The target is human spectrin beta chain, non-erythrocytic 5 (SPTBN5).

Target sequence: TPTMEGSLEFKQHLLPGGRQPSSSSWDSCRGNLQGSSLSLFLDERMAAEKVASIALLDLTGARCERLRGRHGRKHTFSLRLTSGAEILFAAPSEEQAESWWRALGSTAA

Starting nanobody, numbered sequentially along the chain: EVQVVESGGGLVQPGGSLRLSCAASGFTFSNYDYAMGWYRQAPGNQHERVAIITSGGSTYYPDSVKGRFTISRDNAKNTGYLQMNSLKSEDTAVYYCATRVDYTFSGIWDYWGQGTQVTVSS

Predicted complex (target, then binder):
Amino acid sequence: TPTMEGSLEFKQHLLPGGRQPSSSSWDSCRGNLQGSSLSLFLDERMAAEKVASIALLDLTGARCERLRGRHGRKHTFSLRLTSGAEILFAAPSEEQAESWWRALGSTAA
Amino acid sequence: EVQVVESGGGLVQPGGSLRLSCAASGFTFSNYDYAMGWYRQAPGNQHERVAIITSGGSTYYPDSVKGRFTISRDNAKNTGYLQMNSLKSEDTAVYYCATRVDYTFSGIWDYWGQGTQVTVSS
Repeated sequence: TPTMEGSLEFKQHLLPGGRQPSSSSWDSCRGNLQGSSLSLFLDERMAAEKVASIALLDLTGARCERLRGRHGRKHTFSLRLTSGAEILFAAPSEEQAESWWRALGSTAA
Repeated sequence: EVQVVESGGGLVQPGGSLRLSCAASGFTFSNYDYAMGWYRQAPGNQHERVAIITSGGSTYYPDSVKGRFTISRDNAKNTGYLQMNSLKSEDTAVYYCATRVDYTFSGIWDYWGQGTQVTVSS
């Protein structure tokens, strides 16, 4: 399984069970895809110290869809987990969004 | 049913201190790999992550609050805390507690509180 890593913005749109978060806006991270797991690190210290990521997402059974630039960002895709949680991601470019979408879709399948 | 409730907000003068609490029910901190975060949102701004504590006790703060804010938790009381010292007017915001209680990470955060207002006014 290919490793993929890079800068992303993210926004948790739905919590597990489809519930709405109390506070929701775009945040920055580094994403790291290893096997069926996507790790999100919120700053350089967290990534450098190799402490637990703020999120370690299990992609088994997940669905990844390209979006049409909704939610105030252009190069976006969504990740719907089997828990019902939905996270929106924005990449720095369309090329990178495509790369993430392909990598995540391959892993979830 | 898991519930998370913030308290401890209020009006305080610049330079003052407040301690926010995040009381959780419906699960036990000691049973799972548990993380807690504090976020704030002022009118017209995006929310800002101000503190993270992991199950192992590691803490993370942005530069805007580092040295002034301290996140902690008391697993016996199912309660987390944000100690805010040397408060400034720019700390005025609604503060939200977020928790992740599921070891098999099913999202970034699992539960959020309703928010508590902190106003720093001279």

All structures and outcomes here are computed predictions of the interface, not laboratory measurements.

## Variant 1

Q: What happens when binder Tyr60 changes to Asn in CDR2 and Gly107 to Thr in CDR3?

A: The modelled interface deteriorates sharply, leaving no reliable binding pose. Tyr60 originally rests against target Met46 and Val51, while Gly107 grazes target Gln12, Leu57, Leu81 and Ala85. A branched threonine may not fit there, though either mutation could be responsible. The starting design remains the parent sequence.

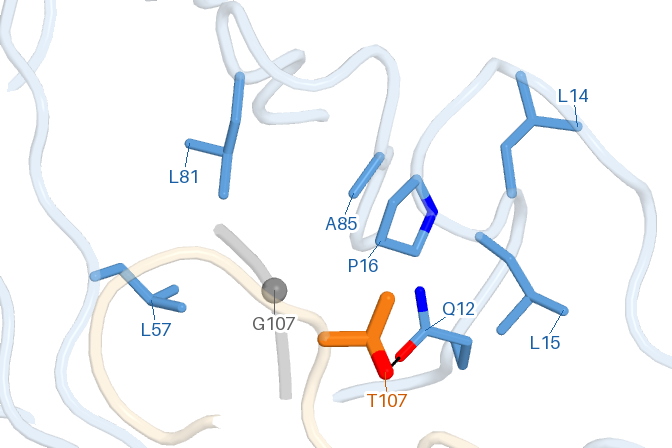
Gly107 to Thr, with the old residue gray, the new one orange, and target residues including Gln12, Leu57, Leu81 and Ala85 blue. Throughout, dashed lines are the polar contacts of just the one model drawn; some don't hold up in repeat predictions, and the text doesn't count them.

## Variant 2

Q: What if binder Tyr60 to Asn is paired with Arg100 to Ser in CDR3?

A: This pair is predicted to be very damaging and is dropped. The binder can no longer be placed with confidence. In the parent sequence, Arg100 hydrogen-bonds to the backbone of target Ile54. Serine is probably too short to reach it, although that mutation is not tested alone.

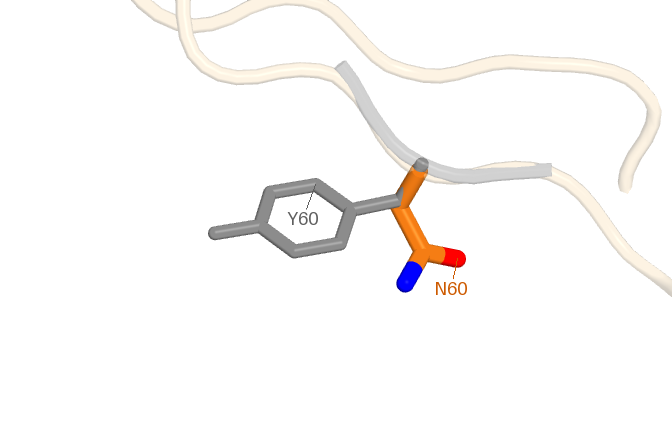
Tyr60 to Asn, with the old binder overlaid on the new pose and no target residue near enough to draw.

## Variant 3

Q: How does binder Tyr60 to Asn fare with Asp102 to Pro in CDR3?

A: The pair is predicted to be tolerated, without a gain, so the parent sequence stays. Asn60 lies against target Leu42 instead of Met46 and Val51, and position 102 makes no lasting contact as either residue. The aromatic ring at 60 therefore appears dispensable, at least in this combination.

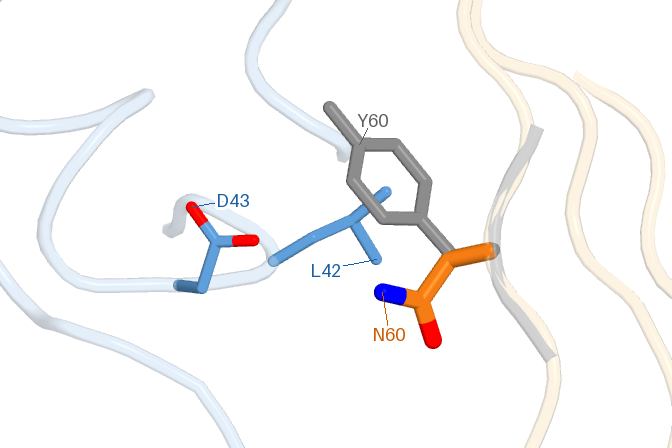
Tyr60 to Asn beside target Leu42 and Asp43, with the old binder overlaid on the new pose.

## Variant 4

Q: And binder Tyr60 to Asn with Phe105 to Trp in CDR3?

A: This variant is predicted to bind more tightly and becomes the parent sequence. Phe105 only brushes target Leu56, Leu57 and Asp58, whereas the larger tryptophan packs along that strand. Asn60 again meets target Leu42, and binder Ile108 gains contact with target Ile54. Fuller coverage of the strand plausibly helps, but the gain belongs to the pair.

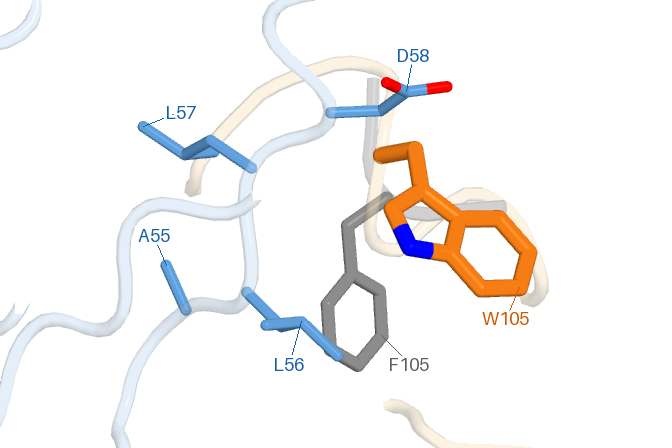
Phe105 to Trp beside target Ala55, Leu56, Leu57 and Asp58.

## Variant 5

Q: What follows from Trp105 to Phe and Ser106 to Ala in the binder's CDR3?

A: Predicted binding weakens greatly, no dependable pose emerges, and neither mutation is kept. Phenylalanine offers the target strand less surface than tryptophan. Ser106 bonds to target Ser83 through its backbone, which alanine could also do, so that contact alone does not explain so large a loss.

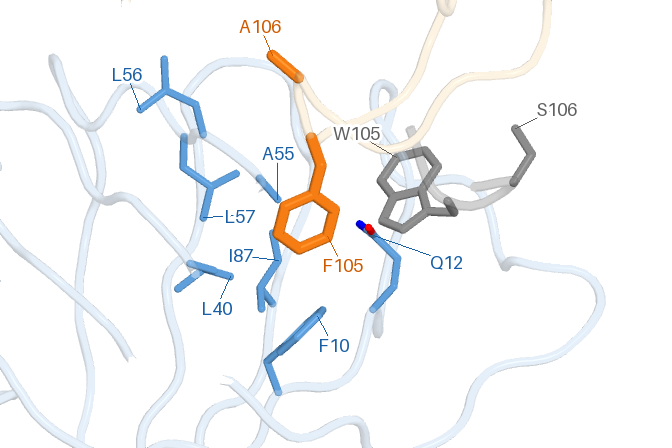
Trp105 to Phe and Ser106 to Ala, with the old binder overlaid on the new pose, near target residues including Phe10, Gln12, Leu56 and Leu57.

## Variant 6

Q: What about binder Trp105 to Phe with two CDR2 mutations, Thr54 to Ser and Ser58 to Glu?

A: Together they are predicted to be severely damaging, with no trustworthy pose, and are discarded. In the parent sequence, Thr54 and Ser58 only skim target Ser53 and Ala52, respectively. Reduced packing at 105 or the new negative charge at 58 could contribute, but their effects cannot be separated.

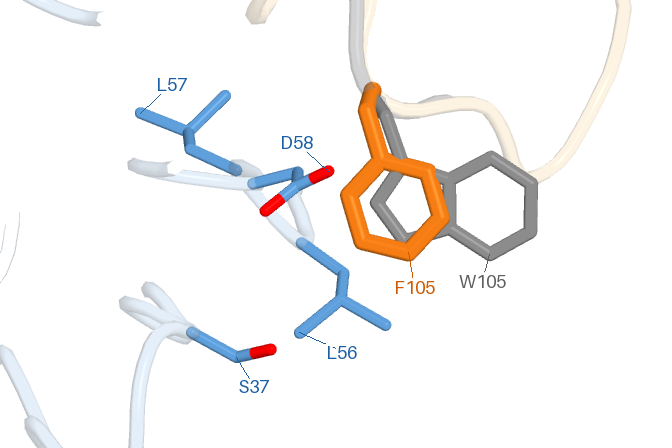
Trp105 to Phe beside target Ser37, Leu56, Leu57 and Asp58.

## Variant 7

Q: What does binder Ser58 to Tyr do by itself?

A: The modelled interface holds about level, and the parent sequence keeps serine. Tyrosine hydrogen-bonds to target Asp43 and lies against Met46 and Ala52. Other contacts come and go, with losses including the backbone hydrogen bond between binder His47 and target Ser25. These changes may offset one another.

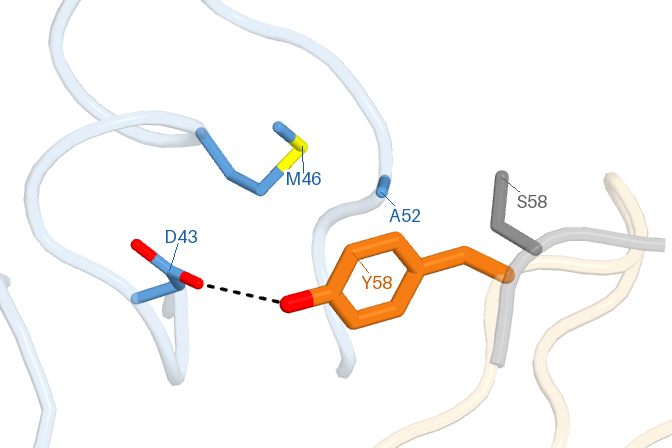
Ser58 to Tyr beside target Asp43, Met46 and Ala52.

## Variant 8

Q: How does the binder respond to Trp105 to Phe with Ser106 to Pro?

A: It is predicted to bind far more weakly, with no convincing pose, so the pair is dropped. Proline restricts the loop and lacks a backbone NH, which could disrupt the hydrogen bond to target Ser83. However, every collapse so far shares binder Asn60 and Phe105, so that background may itself be fragile.

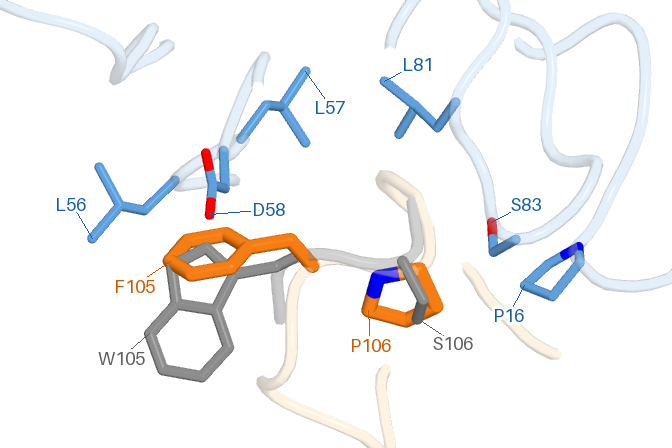
Ser106 to Pro and Trp105 to Phe near target residues including Pro16, Leu56, Asp58 and Ser83.

## Variant 9

Q: What comes of binder Thr54 to Ile and Ser106 to Arg?

A: The modelled interface improves, and both mutations enter the parent sequence. Binder Ile54 settles against target Ala52, a nonpolar match. Arg106 keeps the backbone hydrogen bond to target Ser83 and adds packing against Pro16 and Ser83. With no salt bridge appearing, arginine's length may matter more than its charge. Either mutation could supply the gain.

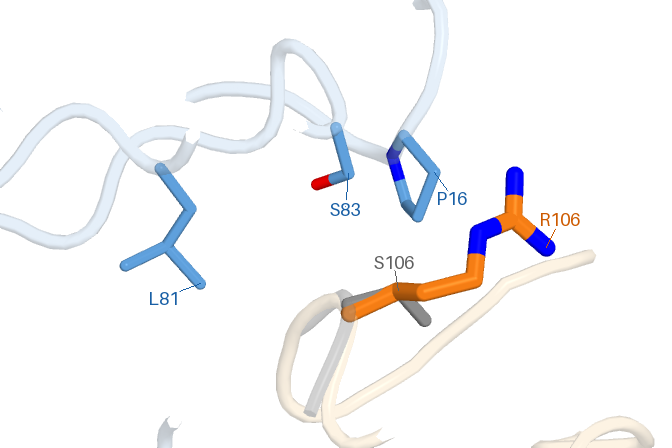
Ser106 to Arg beside target Pro16, Leu81 and Ser83.

## Variant 10

Q: What is the effect of binder Ser58 to Met and Trp105 to Leu?

A: Predicted binding is essentially unchanged, and the parent sequence stands. Met58 packs against target Ala52. The smaller Leu105 keeps contact with target Asp58 but loses Leu56, and the backbone hydrogen bond to target Ser83 passes from binder Arg106 to Leu105. New hydrogen bonds from binder Tyr103 to target Ser53, and between the backbones of binder Thr104 and target Asp58, may compensate for the missing ring.

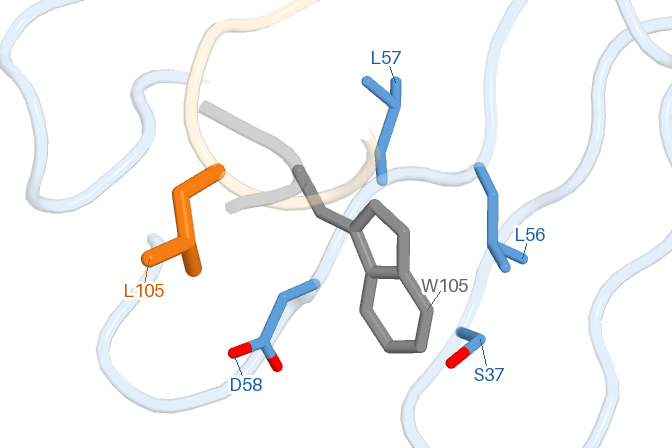
Trp105 to Leu beside target Ser37, Leu56, Leu57 and Asp58.

## Variant 11

Q: Where do binder Asn31 to Thr, in CDR1, and Trp105 to Tyr lead?

A: They are predicted to be tolerated but bring no advantage, so neither is retained. Residue 31 has no persistent target contact before or after. Tyr105 touches target Leu56 and Asp58 as tryptophan does in the parent sequence, suggesting that either ring can cover this patch.

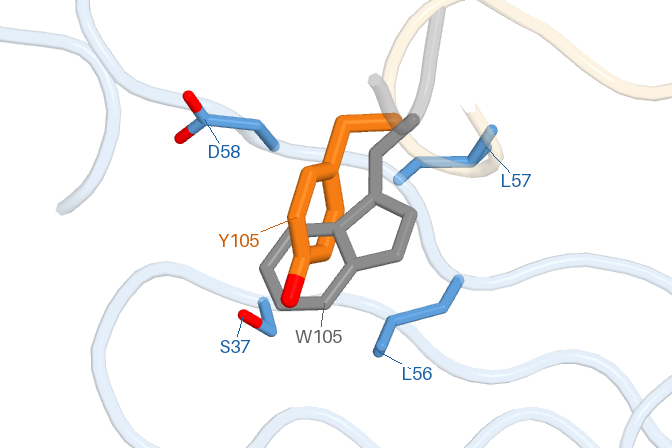
Trp105 to Tyr beside target Ser37, Leu56, Leu57 and Asp58.

## Variant 12

Q: What if binder Trp105 to Tyr comes with Ile54 to Val?

A: This combination is predicted to be advantageous and becomes the parent sequence. Both smaller side chains preserve their contacts, Val54 with target Ala52 and Tyr105 with target Leu56 and Asp58. Binder Ile108 also gains packing against target Leu40. Comparison with variant 11 hints that valine helps, though the contacts at the mutated positions do not show why.

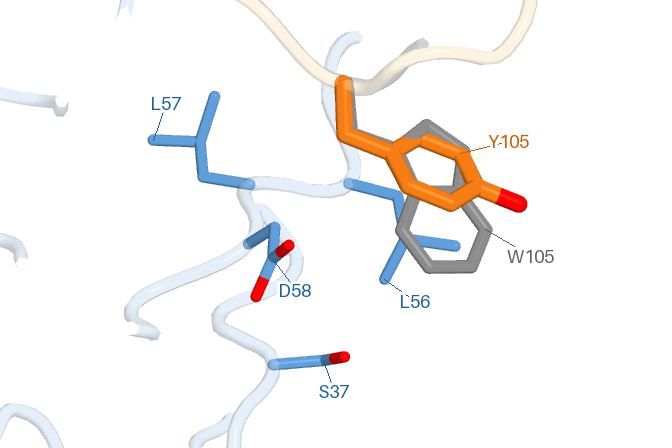
Trp105 to Tyr with target Ser37 and the stretch from Leu56 to Asp58.

## Variant 13

Q: How do binder Val54 to Tyr, Tyr105 to Phe and Arg106 to Ser fare together?

A: They are predicted to weaken binding slightly and are not kept. Tyr54 spreads across target Met46, Ala52, Ser53 and Ile54, and Phe105 retains the strand contacts. Ser106 still bonds to target Ser83 but gives up arginine's packing, while binder Ile108 loses target Leu40 and Ile54. Those losses may narrowly outweigh the broader contact at binder position 54.

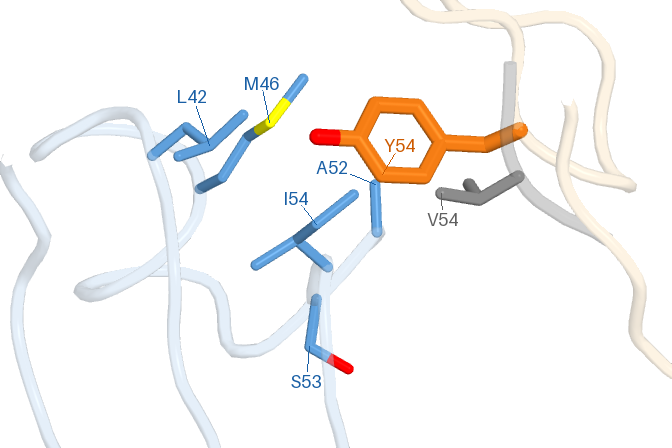
Val54 to Tyr beside target Leu42, Met46, Ala52, Ser53 and Ile54.

## Variant 14

Q: What happens with Asn31 to Thr and Tyr34 to Val, both in the binder's CDR1?

A: The variant is predicted to bind about as tightly as the parent sequence, which stays in place. Neither position steadily engages the target in either form, which probably explains the tolerance. Contacts appear elsewhere, including binder Val54 with target Met46, without a clear benefit.

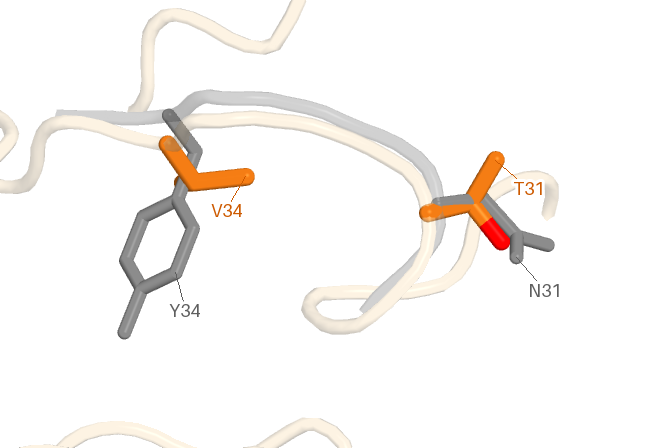
Asn31 to Thr and Tyr34 to Val, with no target residue near enough to draw.

## Variant 15

Q: What results from binder Val54 to Thr, Tyr105 to Phe and Arg106 to His?

A: The modelled interface plainly deteriorates, and the mutations are dropped. Thr54 still meets target Ala52 but brings a polar hydroxyl to a nonpolar contact. Phe105 keeps target Leu56 and Asp58. His106 holds on to target Ser83 but no longer reaches Pro16. That contact is also lost in variant 13, suggesting that it matters, although neither variant isolates it.

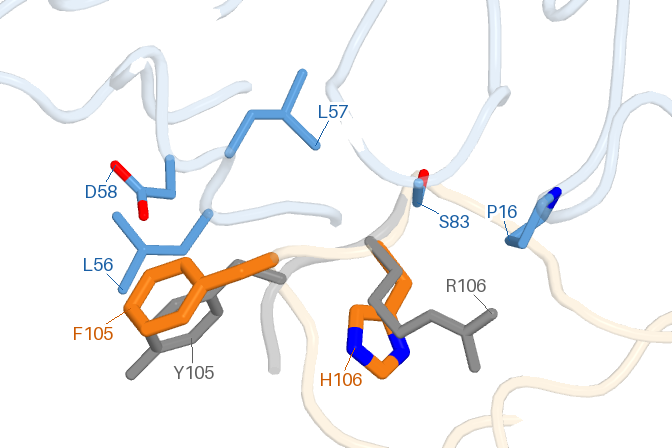
Arg106 to His and Tyr105 to Phe beside target Pro16, Leu56, Leu57, Asp58 and Ser83.

## What the predictions favor

The best design is variant 12, predicted to bind far more tightly than the start. Its net mutations are Thr54 to Val, Tyr60 to Asn, Phe105 to Tyr and Ser106 to Arg.

Final sequence: EVQVVESGGGLVQPGGSLRLSCAASGFTFSNYDYAMGWYRQAPGNQHERVAIIVSGGSTNYPDSVKGRFTISRDNAKNTGYLQMNSLKSEDTAVYYCATRVDYTYRGIWDYWGQGTQVTVSS

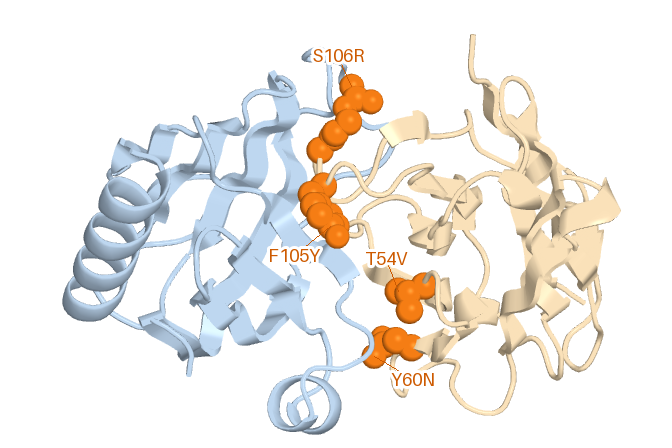
The final complex, with the target pale blue, the binder pale orange, and side chains that differ from the start as orange spheres.

CDR3 and the framework carry much of this confidently modelled interface. Binder Ile108 sits in a largely hydrophobic patch of target Phe10, Gln12, Leu40, Ile54 and Ile87, while the binder backbone from 108 to 110 hydrogen-bonds to target Gln12 and Arg19. Framework His47, Tyr96, Trp112 and Gly113 engage the target loop from Pro21 to Ser25, and binder Arg49 forms a salt bridge with target Asp27. None of these binder positions is mutated, so their importance is inferred from contacts.

Around that core, the predictions favor a compact nonpolar residue at binder position 54 against target Ala52, and a long arginine at 106 reaching target Pro16 and Ser83. At 105, tyrosine or tryptophan covers target Leu56 and Asp58, with leucine tolerated in one combination. Asparagine is accommodated at 60, beside target Leu42. All of these preferences come from combined mutations.

The predictions argue for keeping binder Arg100 and Gly107 and for avoiding alanine or proline at 106, with the caveat that every collapse also involves Asn60 together with Phe105. Larger side chains at binder position 58 and the tested CDR1 mutations add contacts without strengthening predicted binding.